The target is human mitochondrial mRNA pseudouridine synthase RPUSD3.

Target sequence: LGVRPVPEDAGFGTEARHQRQPRGSCQRSGPLGDQPFAGLLPKNLSREELVDALRAAVVDRKGPLVTLNKPQGLPVTGKPGELTLFSVLPELSQSLGLREQELQVVRASGKESSGLVLLSSCPQTASRLQKYFTHARRAQRPTATYCAVTDGIPAASEGKIQAALKLEHIDGVNLTVPVKAPSRKDILEGVKKTLSHFRVVATGSGCALVQLQPLTVFSSQLQVHMVLQLCPVLGDHMYSARVGTVLGQRFLLPAENNKPQRQVLDEALLRRLHLTPSQAAQLPLHLHLHRLLLPGTRARDTPVELLAPLPPYFSRTLQCLGLRLQ

Starting nanobody, numbered sequentially along the chain: EVQLVESGGGLVKPGGSLRLSCAASGMTFSRYAAAWFRQAPGKEREFVSAISWNGDTDYARSVKGRFTISRDNAKNSLYLQMNSLRAEDTAVYYCAAEYGLSEFFVAAAYEYWGQGTLVTVSS

Computed backbone of the complex, before any changes:
């Protein structure tokens, strides 16, 4: 596998790096019934309710730019008739007073993650920013920083994760599969080299708060990158089963033989989180697009920073585990 | 070498129809997300329609109901059926493809692009 935990100083140099003292207390998880964690979208959301939720999720407006804190589990695209971010952009535009101007997605977190979505009502601005992000990616300059809580602590405090990934259809589900040595058939059918940087911000209770900076675009790459570190993202019900444990040692299981299943957490972690096994099977993915860097408008301008607050369930997990975001 | 080549553009009167084609080579096209984008003179490139690996489709608001995206994986080809054409549909239309996408309407996510085919809607 293309995992190389190499320390990287430059990728995190512009971020705040102080730590706050942990409080170490934790509330029992969410209300009774069907909603165990605060801040999740309801399952039976109407179209109008989704638009209202997205309007409430606006965290910044600057000129033509609209920045959302996307809730976990909202797909960006999907089948005709499905409620997706893309499908309700016209109603959102009207709700924000933009009349007939069409909001364009400039950058978005994926379905399973939460966090920043950058929209523009101006096509010229959208194009300029998309070119900026493409240039930054090709120059290996990170612009996006995700926060994740991982089950397990990476062996290195920072480094790079490289992996060749492909898409496979397994048991009716499209899955991302690492390929250690791509065959000629893999190359012809499609395989993509992926890269992310990571930094461990805090550790506690056998878990880590990790910052992740993708330098490539691939479905579920950050979840799979953390599986390759034997430290699955908390709430990863797609890929966490690829990490097995025997006699306290973690190891990778073959992706083709380990289908998606609800993440299983050990008893000590369940106690720290104040969760039953049934509630843990409902954990939302703890992967959040927290920070985006945008270019300044003038020659001497510093990059502009956009931030999305952590979701309530994410903050609760940090409190339970004694982790702090700096 | 991966190549995408568009065809089928031309001059058409308002209310008319055109079918655009995009031939892919050097890739197993069925494994890729594919999309149409367009760029009118003096304007920025904009999303028109996309089709995912598993066949899910999306359309820009301005073309929904008039345009239909489809693909023929046996021929490594992508199509855009354009009906009820309007003057504002005049643009160069581009085919794009990318492997591993989960978000299909962002132009910056696509690495492979065709050279474009011109569609002119005019009396």

All structures and effects on binding described here are computed predictions, not measurements.

## Position 56

What happens when the binder's CDR2 takes a change of aspartate 56 to leucine? Predicted binding stays about the same, and the starting nanobody remains the working design. Either side chain rests against the target's Lys79, which suggests that a negative charge adds little here.

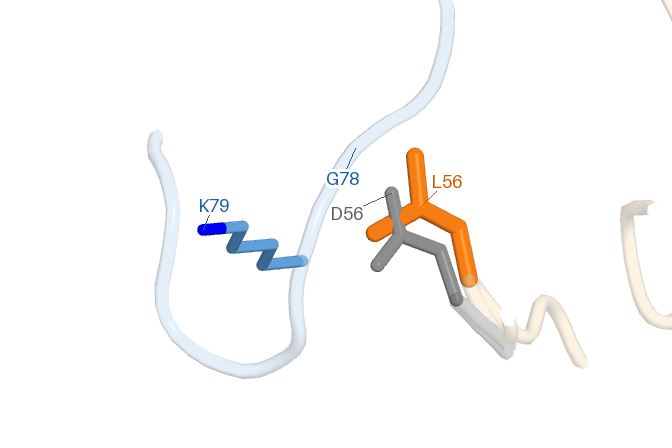
Aspartate 56 to leucine beside target Gly78 and Lys79, with the old side chain gray, the new one orange and target residues blue. The close-ups each come from a single predicted structure, whose polar contacts are dashed; the text counts only contacts that most of the models share.

## Isoleucine at 99

In CDR3, how does a change of tyrosine 99 to isoleucine fare? It is predicted to impair binding and is dropped. Tyr99 lies against target Lys166, Leu167, Gly190, Val191 and Phe218, and hydrogen-bonds to the backbone of Leu167 and Gly190. The smaller isoleucine has no hydroxyl and reaches only Gly190 and Phe218.

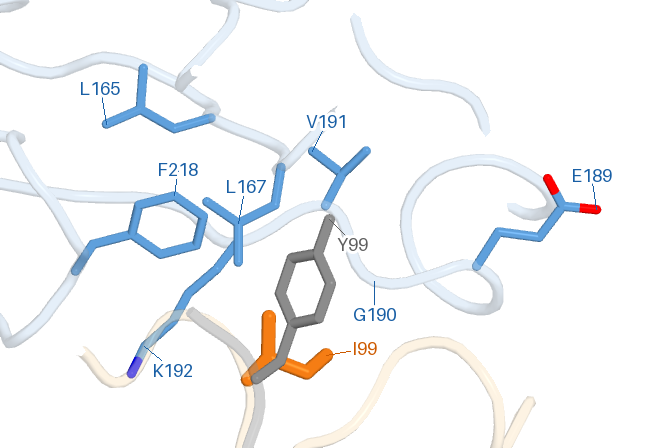
Tyrosine 99 to isoleucine near target Leu167, Gly190 and Phe218.

## Leucine at 99

What about tyrosine 99 to leucine? This candidate is predicted to improve binding greatly and becomes the working design. Leu99 also gives up the tyrosine's hydrogen bonds, so their loss alone cannot explain the isoleucine result. It sits against target Gly190 and Lys192. Leucine branches farther from the backbone than isoleucine does, and that shape may fit this site better.

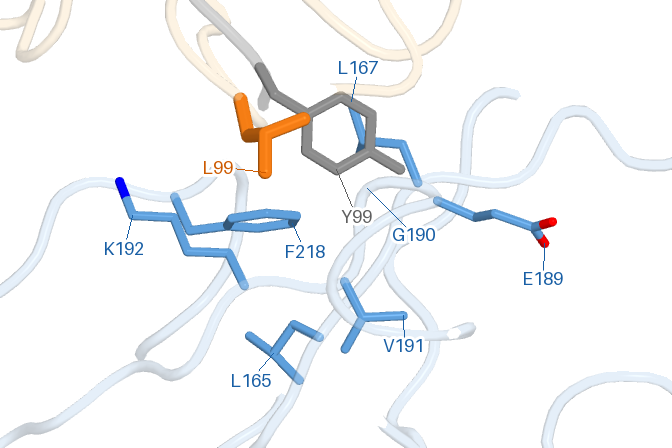
Tyrosine 99 to leucine near target Gly190, Lys192 and Phe218.

## Positions 108, 109 and 111

What follows from changing alanine 108 to histidine, alanine 109 to glutamate and glutamate 111 to aspartate, all in CDR3? Together they are predicted to improve binding, and all are carried forward. His108 keeps the alanine's contact with target Gln130 and adds Phe133 and a hydrogen bond to the backbone of target Val106. Glu109 reaches target Val217, where alanine had no steady partner, and Asp111 preserves the salt bridges to target Arg137 and Arg138. Covering more surface may help, though no single change can take the credit.

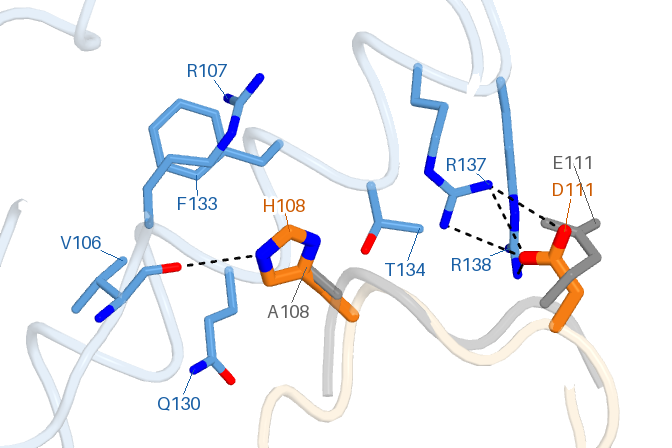
Alanine 108 to histidine and glutamate 111 to aspartate, with target Gln130, Phe133, Arg137 and Arg138.

## Positions 103 and 105

How does CDR3 respond to glutamate 103 to methionine with phenylalanine 105 to glutamate? The pair is predicted to impair binding severely and is discarded. Glu103 touches target Val76, while Phe105 nestles among target Val76, Thr77, Phe86 and Val105. The altered binder cannot be placed reliably, so its contacts are unknown. Putting a charge on this largely nonpolar patch is a plausible cause, but the methionine may contribute.

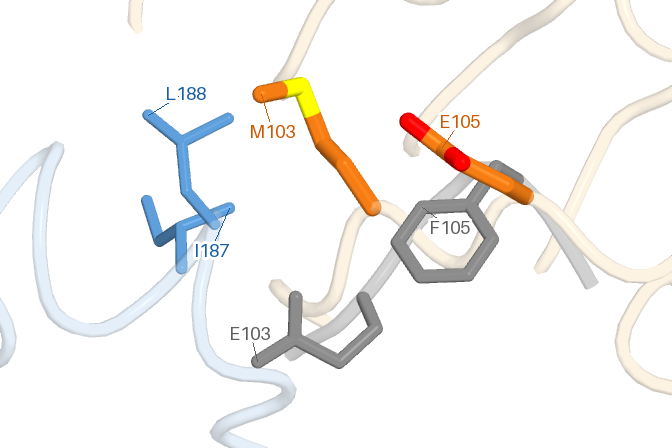
Glutamate 103 to methionine and phenylalanine 105 to glutamate, with the old binder laid onto the new pose and target Ile187 and Leu188 drawn.

## Position 105

And phenylalanine 105 to tryptophan alone? A slight impairment of binding is predicted, so the working design stands. The larger ring still meets target Val76, Phe86 and Val105 and hydrogen-bonds to that last residue's backbone, but loses Thr77. The binder's framework Glu44 also loses target Pro123 and Gln124, perhaps because the extra bulk shifts the binder.

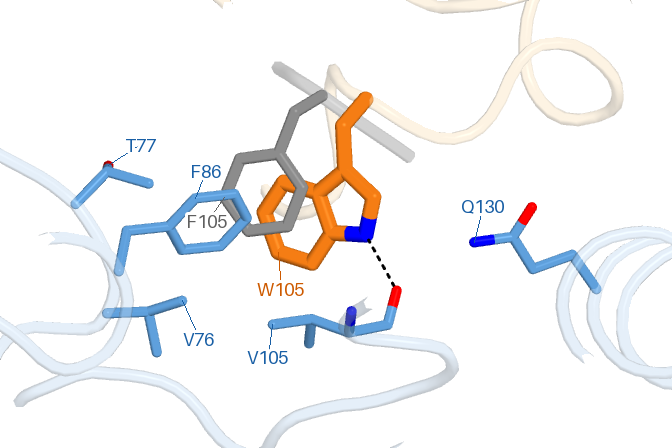
Phenylalanine 105 to tryptophan among target Val76, Thr77, Phe86 and Val105.

## Positions 105 and 106

What comes of phenylalanine 105 to tyrosine together with valine 106 to aspartate? This combination is predicted to improve binding slightly and enters the working design. Tyr105 holds on to target Phe86 and Val105 but leaves Val76 and Thr77. Asp106 settles against target Gln130, which the valine only grazed, and framework Lys64 gains target Pro80. Bonds to target Arg137 are lost, so the contacts offer no clear explanation for the gain.

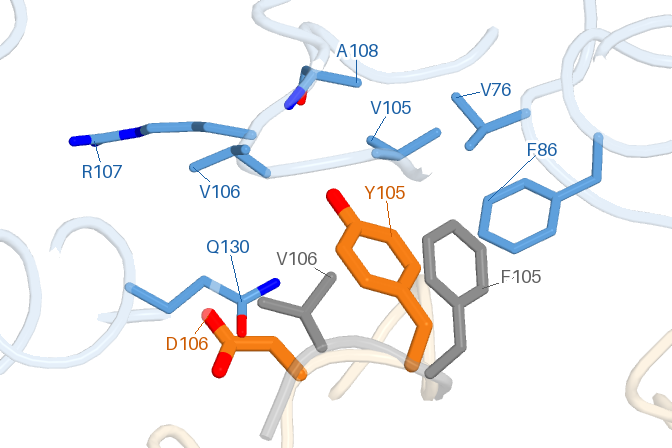
Phenylalanine 105 to tyrosine and valine 106 to aspartate, with target Phe86, Val105 and Gln130.

## Position 100

What does glycine 100 to asparagine do in CDR3? It is predicted to impair binding sharply, and the glycine stays. Gly100 makes a backbone-to-backbone hydrogen bond with target Ser219, whereas the asparagine candidate has no dependable modelled placement. Such a close approach may leave no room for a side chain, or may need a backbone shape that glycine adopts most easily.

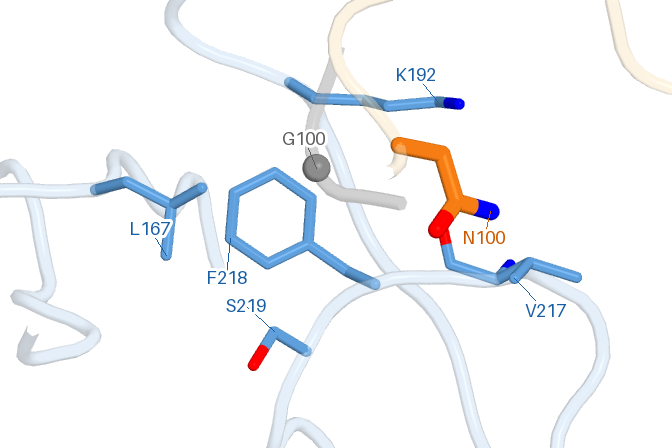
Glycine 100 to asparagine near target Val217, Phe218 and Ser219.

## Positions 105 and 108

How about tyrosine 105 to phenylalanine with histidine 108 to lysine? The prediction is a large impairment of binding, and neither change is kept. In the working design, Tyr105 meets target Phe86 and Val105, and His108 lies along target Ser127, Gln130 and Lys131. The new complex is too uncertain to yield contacts. Because earlier designs accommodate Phe105, repulsion between Lys108 and target Lys131 is a reasonable suspicion, though the lysine is not tested alone.

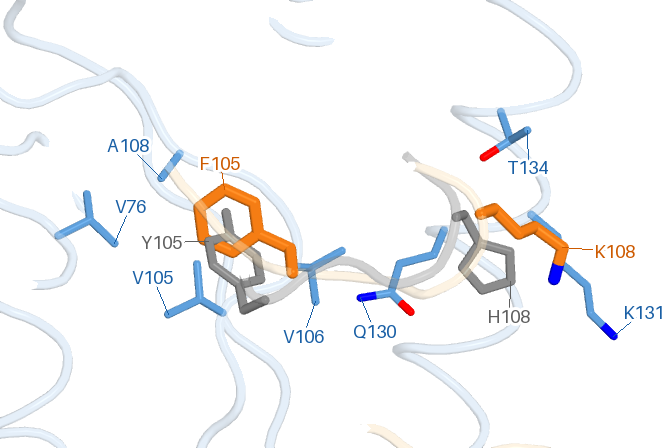
Tyrosine 105 to phenylalanine and histidine 108 to lysine, with target Val105, Gln130 and Lys131.

## Positions 53 and 102

What if tryptophan 53 to glutamine in CDR2 accompanies serine 102 to aspartate in CDR3? Predicted binding hardly moves, and the working design is unchanged. Trp53 spreads over target Leu167, Glu168, His169 and Asn174, while glutamine only brushes Leu167 and Asn174. Asp102 keeps the serine's hydrogen bond to target Ser219 and fits more snugly against it. A loss and a gain may cancel, or both may be small.

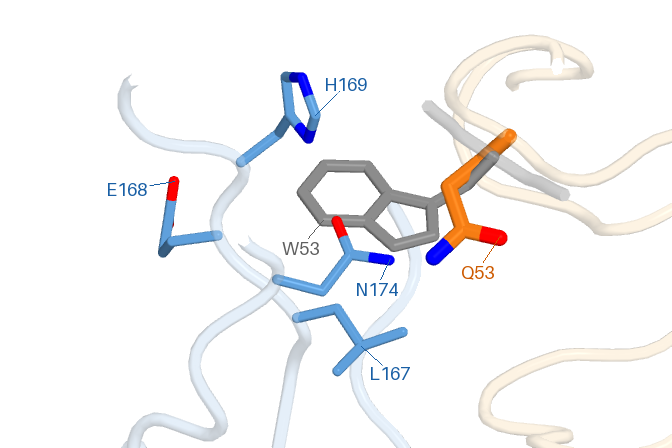
Tryptophan 53 to glutamine beside target Leu167, Glu168, His169 and Asn174.

## Positions 28 and 102

Where does threonine 28 to histidine in CDR1 lead, paired with serine 102 to threonine? The candidate is predicted to impair binding and is set aside. His28 hydrogen-bonds with target Leu188 and Glu189, which Thr28 touches only lightly. Thr102 stays against target Ser219 without the hydrogen bond, and binder Tyr105 loses target Phe86. Losses across the interface may outweigh the new bonds.

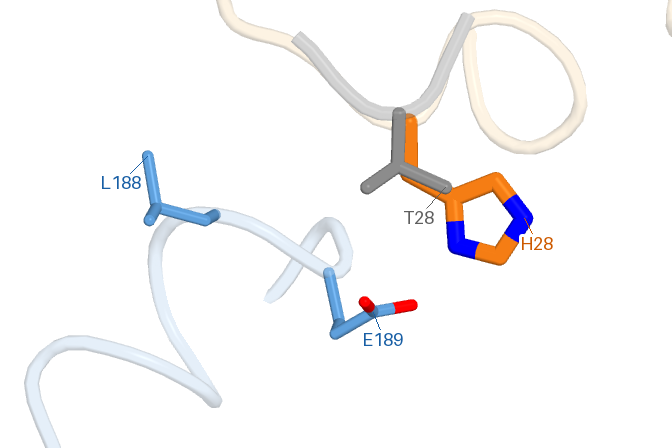
Threonine 28 to histidine beside target Leu188 and Glu189.

## Glutamine at 102

What is the effect of serine 102 to glutamine? Binding is predicted to be much the same, so the change is not adopted. Glutamine gives up the hydrogen bond to target Ser219 and merely skims Lys111, Ser219 and Ser220. That bond therefore seems dispensable, at least with this polar replacement.

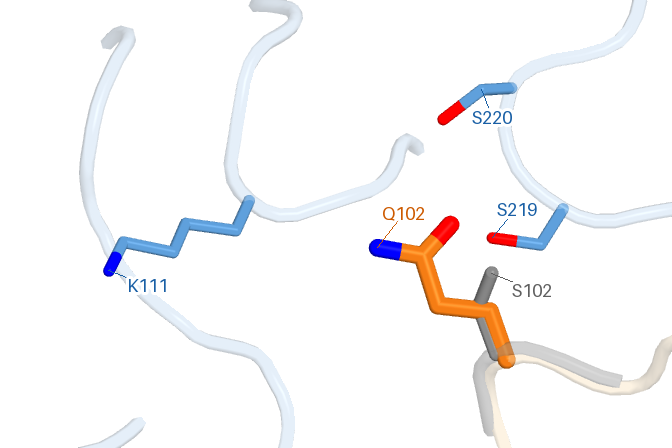
Serine 102 to glutamine near target Lys111, Ser219 and Ser220.

## Positions 54 and 102

How does serine 102 to aspartate fare alongside asparagine 54 to threonine in CDR2? These changes are predicted to improve binding a little, and both join the working design. Thr54 trades a hydrogen bond to target Asn174 for contact with His169. Asp102 again presses against target Ser219 while keeping the hydrogen bond, and framework Arg61 gains a bond to the backbone of target Phe86. Either change could account for the small gain.

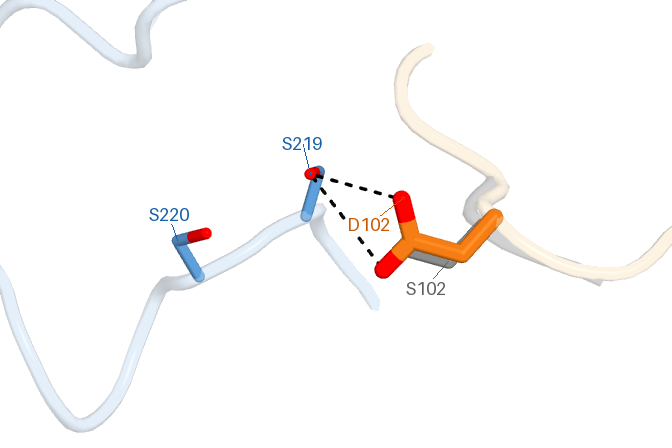
Serine 102 to aspartate beside target Ser219 and Ser220.

## Alanine at 102

What then of aspartate 102 to alanine? It is predicted to impair binding, so Asp102 remains. Alanine still touches target Ser219, but its side chain cannot hydrogen-bond, and binder Leu99 loses target Lys192. Since glutamine is tolerated without that bond, polarity here may matter more than the bond itself.

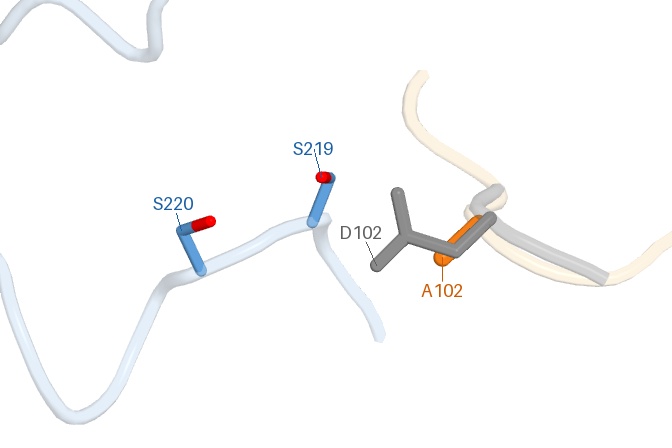
Aspartate 102 to alanine beside target Ser219 and Ser220.

## Positions 53 and 105

What results from tryptophan 53 to arginine with tyrosine 105 to methionine? The pair is predicted to impair binding greatly and is not retained. Arg53 keeps the tryptophan's contacts and adds a hydrogen bond to target Asn174. Met105 keeps target Phe86 but exchanges Val105 for Thr77. In CDR1, binder Arg31 loses its hold on target Leu167 and Gly190 and comes close to the target's positively charged Lys166. Charge repulsion and the loss of aromatic rings may both contribute.

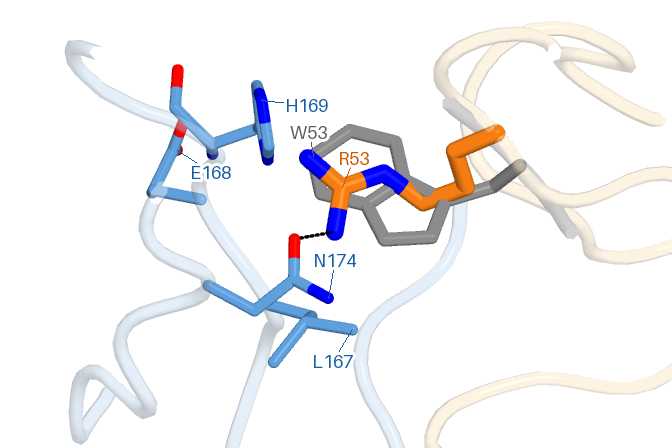
Tryptophan 53 to arginine beside target Leu167, Glu168, His169 and Asn174.

## What RPUSD3 wants from a binder

The best design carries Thr54, Leu99, Asp102, Tyr105, Asp106, His108, Glu109 and Asp111. It is predicted to bind far better than the starting nanobody, with a confidently modelled interface.

Its sequence: EVQLVESGGGLVKPGGSLRLSCAASGMTFSRYAAAWFRQAPGKEREFVSAISWTGDTDYARSVKGRFTISRDNAKNSLYLQMNSLRAEDTAVYYCAAELGLDEFYDAHEYDYWGQGTLVTVSS

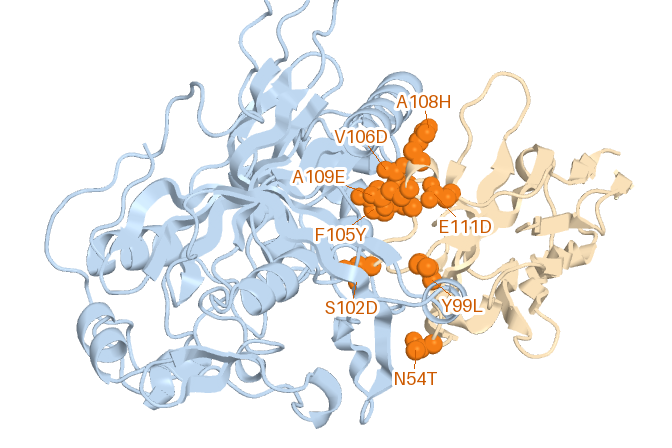
The whole final complex, with the target pale blue, the binder pale orange and side chains that differ from the start as orange spheres.

The predictions favor an interface carried mainly by CDR3. The clearest preferences are leucine at 99, against target Gly190 and Lys192, and glycine at 100, against the backbone of target Ser219. Aspartate, serine or glutamine suits 102, and tyrosine or phenylalanine at 105 suits the nonpolar patch around target Phe86. Asp106 is supported only in combination with Tyr105. Likewise, His108, Glu109 and Asp111 are favored as a group, with the histidine along the target helix bearing Gln130 and the aspartate paired with target Arg138. Binder Thr28, Arg31, Trp53 and Thr54, with framework Glu44, Arg61 and Lys64, widen the footprint.

The predictions argue against isoleucine at 99, asparagine at 100, alanine at 102 and, mildly, tryptophan at 105. On the less direct evidence of paired changes, they also discourage a nonaromatic residue at 105 and added positive charge at 53 or 108.